# An antibody Fv against a RelE/StbE family toxin

The starting design is an antibody Fv that sits across a mostly helical face of its target, a bacterial addiction module toxin of the RelE/StbE family. Nothing here is measured: every structure and outcome is a prediction.

Target: MALYKIEWKQSAKKEIKKLDKTIISKILEAVAVLAENPHPRSSKKLKGTENTYRIRIGNYRVVYSVFPSVLTIEIVKVGHRKSIYR

Starting design: VH: EVQLVESGGGLVQPGRSLRLSCTASGFTLSRYFMSWVRQAPGKGLEWVAEIVSAAGVLHTEYAESVKGRFTISRDDSKSIVYLQMNSLRTEDTALYYCTRTSFYYGRPSSDDSAYMDVWGKGTTVTVSS VL: DIQMTQSPSSVSASVGDRVTITCRASQSISTSLNWYQQKPGKAPKLLIYAASRLQSGVPSRFSGSGSGTDFTLTISSLQPEDFASYFCQQSFSWLWTFGGGTKVEME

In silico complex, binder last:
């Protein structure tokens, strides 16, 4: 299986820094799994997008875009489920 | 074997600077949160600083007693964590330990915990006139 | 900051005794509480994480309990190698704090 490069939007980097240590650790582990499999069972494609998905980590969501032609995943947004859609 | 080895301690005058190094072996440094913890002679343990850097994310935190004077950093290619200590004071005299953080994810998530599962043997910093 | 109050500061005990050490947090920390053992001249060693979970390689005579603000470390039958200092540490916040320590010494 191909291994994807993980890149982060600057806004997503800022969002993750605000989170509790254990949540950051869970997110970073889940993102590392995405590099091996960008479409895990828990992932859901976002309606109205070509290549954007989200995964759930407890009450938190990670939104990411997949670019297979350049083997790259971009982490677009990280946030609590109550606030990420507002 | 997982191991942390600190170096760079010594005797310095107040107001001077010192840089500690922590060499990690037996694991991939970039996957872990790393900390410095100090212990003054005959005293308890005091957490000093923490760094995480993974997949383009860098985050640091400092104890209030050292904020603005100490800087934690790392070089993942060399598997080294640094503690740059500026404007040293006599109360900074301590044995400085490098530590690795691991995580437990509970059910429910309110049971989550972080803990320091690997400790180095420490390097001694003495700040005295 | 979350203050950790540990008691007693020392205890004299004999081999075979049951030893109980308590740790109280100034606010609820759920189960985000760890216990470390430190022998003289040595680095601390993790014993228990998440209040009650035994680290690999730690003898089963060590146990932890509690949640919220009140936590206990118990050594069910003290062994010669257990004479040491013990520290609790909260990991609930980014700014980790330790209890003041409990020295377990030979009677």
């Amino acid at each position: 299986m191909a291994l994807y490069k993980i890149e982060w939007k600057q806004s997503a980097k800022k969002e993750i820094k605000k989170l509790d240590k254990t949540i950051i650790s869970k997110i970073l582990e889940a993102v590392a799994v995405l590099a091996e499999n960008p479409h895990p069972r828990s992932s859901k494609k976002l309606k109205g997008t070509e290549n954007t998905y989200r995964i759930r980590i407890g009450n938190y969501r990670v939104v990411y875009s997949v670019f297979p032609s350049v083997l790259t995943i971009e982490i677009v947004k990280v946030g609590h489920r109550k606030s990420i859609y507002r | 074997e997982v191991q942390l080895v600190e170096s760079g301690g010594g005797l310095v005058q107040p107001g001077r600077s010192l840089r500690l190094s922590c060499t990690a072996s037996g694991f991939t440094l970039s996957r872990y949160f790393m900390s410095w913890v100090r212990q003054a002679p005959g005293k308890g343990l005091e957490w000093v600083a923490e760094i995480v850097s993974a997949a383009g994310v860098l985050h640091t935190e400092y104890a209030e007693s050292v904020k603005g004077r100490f800087t934690i950093s790392r070089d993942d290619s060399k598997s080294i964590v640094y503690l740059q200590m500026n404007s040293l004071r006599t109360e900074d005299t301590a044995l400085y330990y490098c530590t690795r953080t691991s995580f437990y994810y509970g059910r429910p998530s309110s049971d989550d915990s972080a803990y320091m599962d690997v400790w180095g043997k420490g390097t001694t910093v003495t700040v005295s006139s | 900051d979350i203050q950790m109050t540990q008691s007693p500061s020392s205890v004299s005990a004999s081999v075979g005794d049951r030893v109980t050490i308590t740790c109280r947090a100034s606010q609820s920390i759920s189960t985000s509480l760890n216990w470390y053992q430190q022998k003289p001249g040595k680095a601390p060693k993790l014993l228990i994480y998440a209040a009650s979970r035994l680290q690999s390689g730690v003898p089963s005579r060590f146990s932890g309990s509690g949640s919220g603000t009140d936590f206990t470390l118990t050594i069910s039958s003290l062994q010669p190698e257990d004479f040491a200092s013990y520290f609790c540490q909260q990991s609930f916040s980014w700014l980790w704090t330790f209890g003041g320590g409990t020295k377990v010494e030979m009677e």

Numbering is sequential along each chain; binder residues are marked VH or VL, and unmarked residues are the target's. VH F33, VH E50, VH F103, VL W94 and VL W96 surround K21. CDR-H2 reaches toward W8, I16 and L28, while CDR-H3 lies along T22, S25, K26 and E29.

## Around K21 and its helix

The first design makes the swap VH E50Y, replacing a glutamate that forms a salt bridge with K21. This likely leaves complex formation about unaffected, so the start remains the best design so far. The pose shifts, the tyrosine hydrogen-bonds to S25, and VH R31 and VH V52 gain contacts. These may offset the losses, which include the salt bridge and a backbone bond to W8.

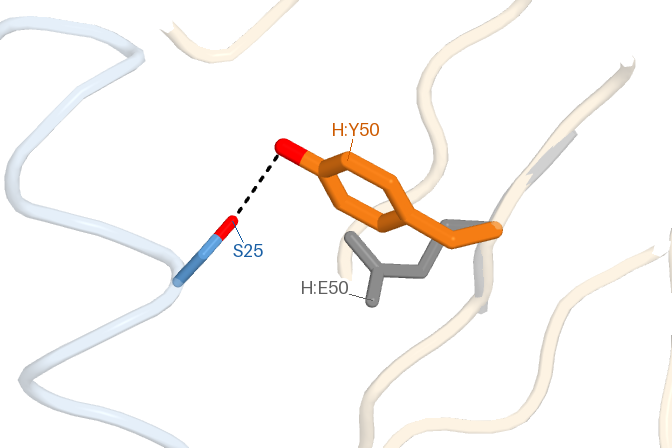
VH E50Y near S25 in the variant's pose, with the old side chain gray, the new one orange and target residues blue. Throughout, dashed lines are the polar contacts of just the one model drawn; some don't hold up in repeat predictions, and the text doesn't count them.

The next design combines VH F33V, VH L58D and VL W96F. Both original aromatics touch K21, VH F33 also meets I24 and S25, and the leucine makes a backbone hydrogen bond with K17. One would expect this variant to bind more weakly than the start. No reliable pose emerges, but smaller side chains may leave K21 poorly enclosed.

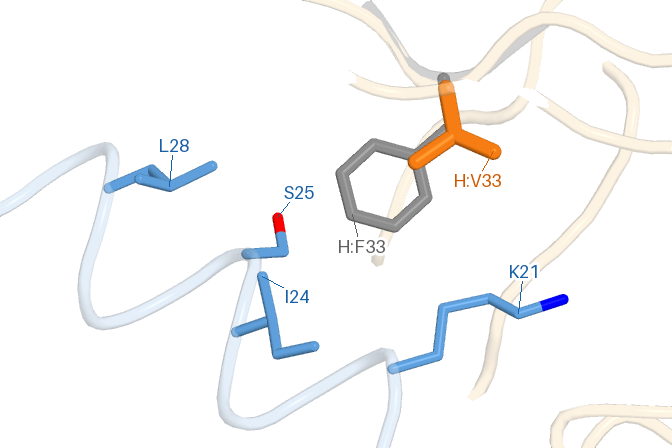
VH F33V laid onto the earlier pose, near K21, I24, S25 and L28.

VH A55G, VH S113F and VL W94Y come next. The alanine has a backbone bond to W8, the serine grazes T22, and the tryptophan bonds to the L19 backbone while resting against K21 and I24. This binder is predicted to bind more weakly than the start. Its placement is uncertain, and no single swap can be blamed.

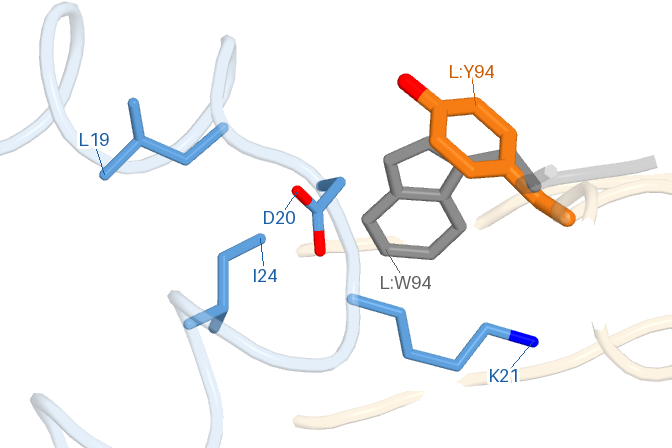
VL W94Y near L19, D20, K21 and I24.

Pairing VH L58W with VL W94Q changes the residues hydrogen-bonded to K17 and L19, respectively. Relative to the start, this likely disfavors complex formation. There is no dependable pose to inspect, though glutamine probably cannot cover K21 and I24 as an indole ring does.

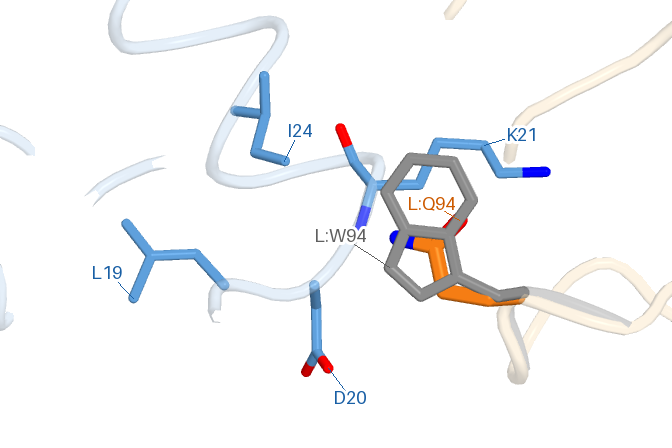
VL W94Q laid onto the earlier pose, near L19, D20, K21 and I24.

VH E50Q, VH V57L and VH F103Y alter the K21 salt bridge, a valine against W8, I16 and L28, and a ring against K21, T22 and S25. One would expect weaker binding than with the start. The pose is unresolved; losing the charge is only one possible cause, since VH E50Y also removes it and is tolerated.

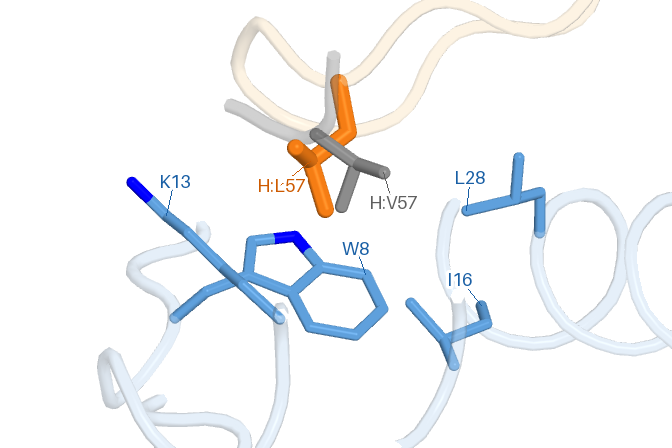
VH V57L near W8, K13, I16 and L28.

VH Y105F removes the hydroxyl from a tyrosine that hydrogen-bonds to S25 and E29 and lies against K26 and E29. Predicted binding is weaker than for the start. Although the variant cannot be placed reliably, so small a change suggests that the hydroxyl's hydrogen bonding matters.

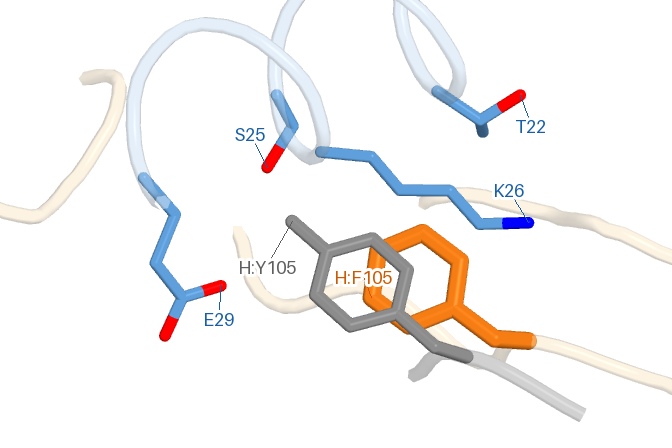
VH Y105F near T22, S25, K26 and E29.

## Along the helix from K21 to A32

VH A54R lengthens a CDR-H2 side chain that touches L28. The swap likely favors complex formation over the start, and this becomes the best design so far. Arginine lies against both L28 and E29, while VH A55 gains V31 and VH V57 loses I16. The long side chain probably covers more of the helix, and its charge may suit E29, although no salt bridge appears.

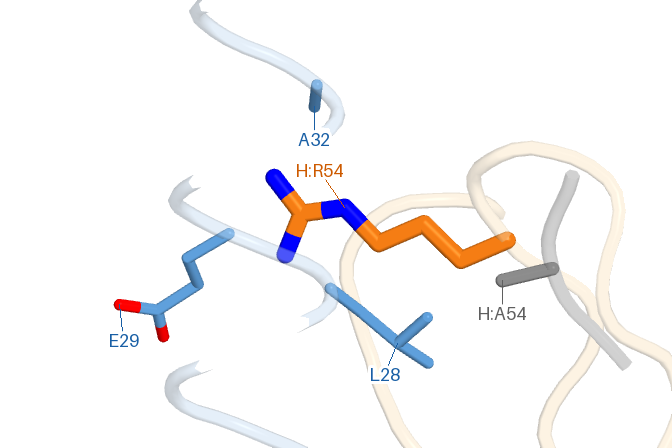
VH A54R near L28, E29 and A32.

With VH R54 carried forward, VH F103H, VL W94N and VL W96Y replace three aromatics that contact K21. One would expect this variant to bind far more weakly than the best design so far. It has no trustworthy pose. Smaller, more polar residues may be poor partners for the lysine's hydrocarbon stem.

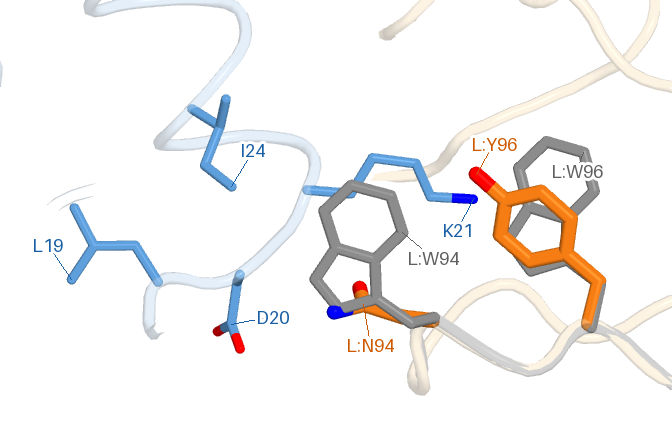
VL W94N and VL W96Y laid onto the earlier pose, near L19, D20, K21 and I24.

VH L58E and VH D112Y replace a leucine that now only brushes K17 and an aspartate that touches T22 and forms a salt bridge with K26. This binder is predicted to bind far more weakly than the best design so far. Without a settled pose, the contacts cannot explain the drop or assign it to either swap.

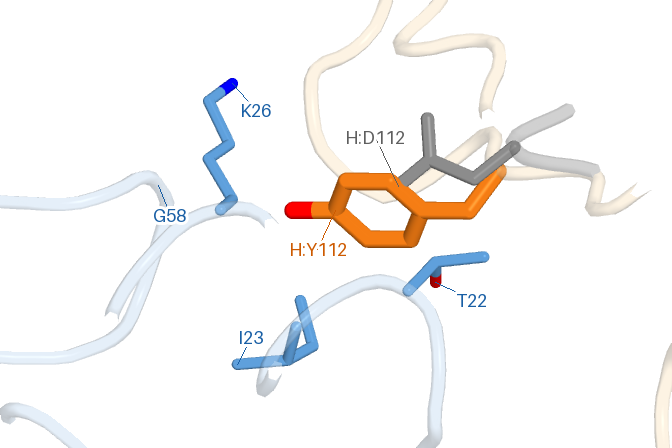
VH D112Y near T22, I23, K26 and G58.

VH F103L and VH Y105W change the CDR-H3 rings that together follow the helix from K21 to E29. Against the best design so far, the pair likely disfavors complex formation strongly. The pose is uncertain, but losing the tyrosine hydroxyl may again contribute, as may the altered shapes.

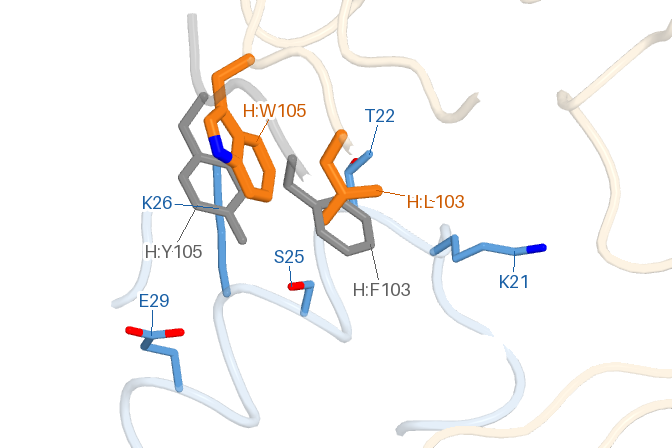
VH F103L and VH Y105W near K21, T22, S25, K26 and E29.

VH A55V and VH S109P replace an alanine that bonds through backbone to W8 and touches V31, and a serine that skims K26. One would expect tighter binding than with the best design so far, and both swaps are kept. Valine retains the W8 bond and meets L28, V31 and A32, while VH V57 regains I16. Proline still only skims K26, so fuller hydrophobic packing is the likelier cause, though neither swap is tested alone.

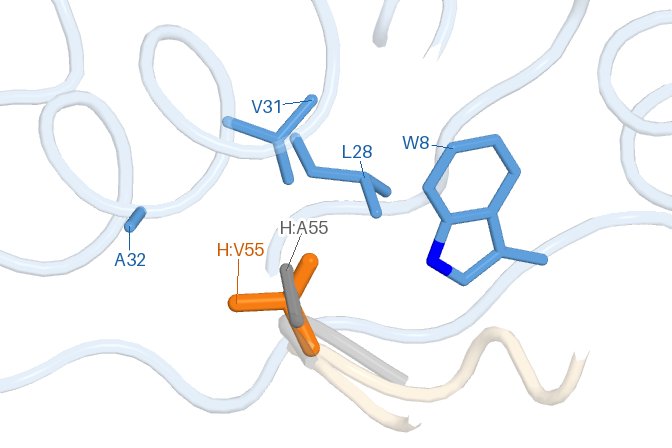
VH A55V near W8, L28, V31 and A32.

## CDR-L3 and the L19 loop

VH D112A removes the aspartate bonded to T22 and K26, while VL W94Y replaces the tryptophan that meets L19, K21 and I24. Predicted binding is far weaker than for the best design so far. The pose shifts: alanine makes no lasting contact, and tyrosine has a backbone bond with K21 in place of the bond to L19. CDR-H2 also loses contacts with I16, K17 and E29, suggesting that the disturbance spreads across the site.

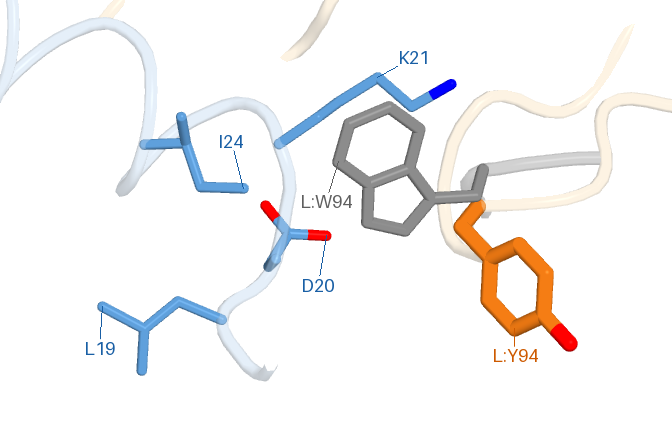
VL W94Y beside L19, D20, K21 and I24.

Another design pairs the same VL W94Y swap with VH R54G, removing the arginine from L28 and E29. This likely disfavors complex formation strongly compared with the best design so far. Glycine hardly reaches L28, tyrosine only grazes K21, and contacts with I16 and K17 disappear, although VH F33 gains I24. Thinner packing at both swapped positions probably contributes.

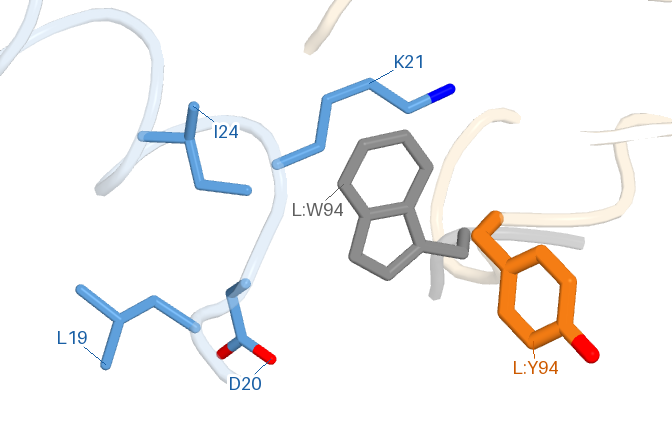
VL W94Y with L19, D20, K21 and I24.

## The heavy-chain loops at W8, K26 and L28

VH V57F, VH D112W and VH S113K replace the valine against W8, I16 and L28, the aspartate bonded to T22 and K26, and the serine at the edge of T22. One would expect this variant to bind more tightly than the best design so far, and all three swaps are carried forward.

Phenylalanine keeps the valine's partners and adds K17, tryptophan spreads over T22, I23, K26 and I57, and lysine merely brushes T22. Elsewhere, VH F33 gains I24 and VH P109 gains G58, while VH V55 loses L28 and VH L58 loses its K17 bond. Broader packing plausibly outweighs the lost salt bridge, but the swaps cannot be credited separately. An aromatic at VH 112 is no guarantee, as the design containing VH D112Y shows.

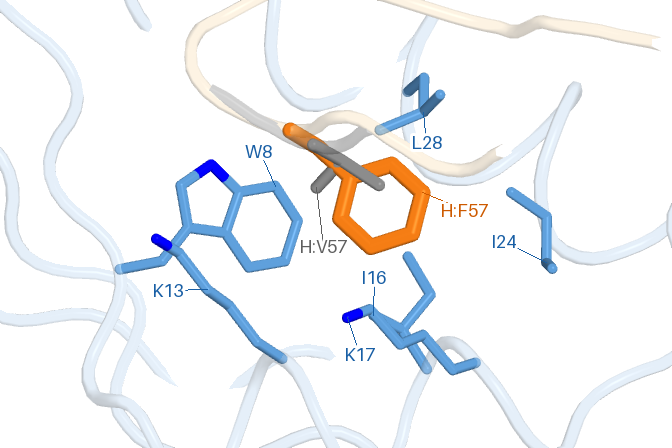
VH V57F near W8, K13, I16, K17, I24 and L28.

VH R54G is now made alone, where the arginine rests against L28. This binder is predicted to bind more weakly than the best design so far, so arginine stays. Glycine scarcely touches L28, and renewed contact from VH V55 apparently does not compensate. The drop is smaller than with VL W94Y included, which hints at a separate cost for that swap, although the backgrounds differ.

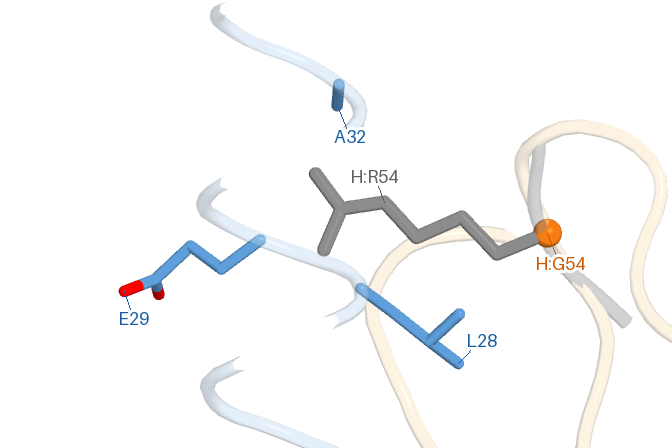
VH R54G near L28, E29 and A32.

## The whole interface

The best design overall carries VH A54R, VH A55V, VH V57F, VH S109P, VH D112W and VH S113K. It is predicted to bind far more strongly than the start, with a confidently modelled interface.

Final design: VH: EVQLVESGGGLVQPGRSLRLSCTASGFTLSRYFMSWVRQAPGKGLEWVAEIVSRVGFLHTEYAESVKGRFTISRDDSKSIVYLQMNSLRTEDTALYYCTRTSFYYGRPPSDWKAYMDVWGKGTTVTVSS VL: DIQMTQSPSSVSASVGDRVTITCRASQSISTSLNWYQQKPGKAPKLLIYAASRLQSGVPSRFSGSGSGTDFTLTISSLQPEDFASYFCQQSFSWLWTFGGGTKVEME

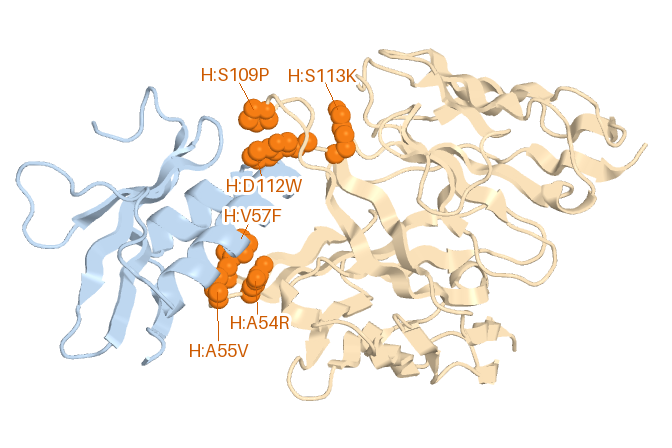
The final complex, with the target pale blue, the binder pale orange and side chains that differ from the start as orange spheres.

The predictions favor an aromatic enclosure for K21, built from VH F33, VH F103, VL W94 and VL W96. VH E50 adds a salt bridge there, though tyrosine does about as well in a shifted pose. VH 105 is best left as tyrosine, whose hydroxyl can bond to S25.

Around that core, they favor fuller packing: a long arginine at VH 54 over L28 and, on evidence from combined swaps, valine at VH 55 against I6, V31 and A32, phenylalanine at VH 57 against W8 and I16, and tryptophan at VH 112 reaching I23 and I57. They argue against glycine at VH 54, removing the VH Y105 hydroxyl, and combinations that shrink the aromatics around K21 or make them more polar, particularly those that replace VL W94.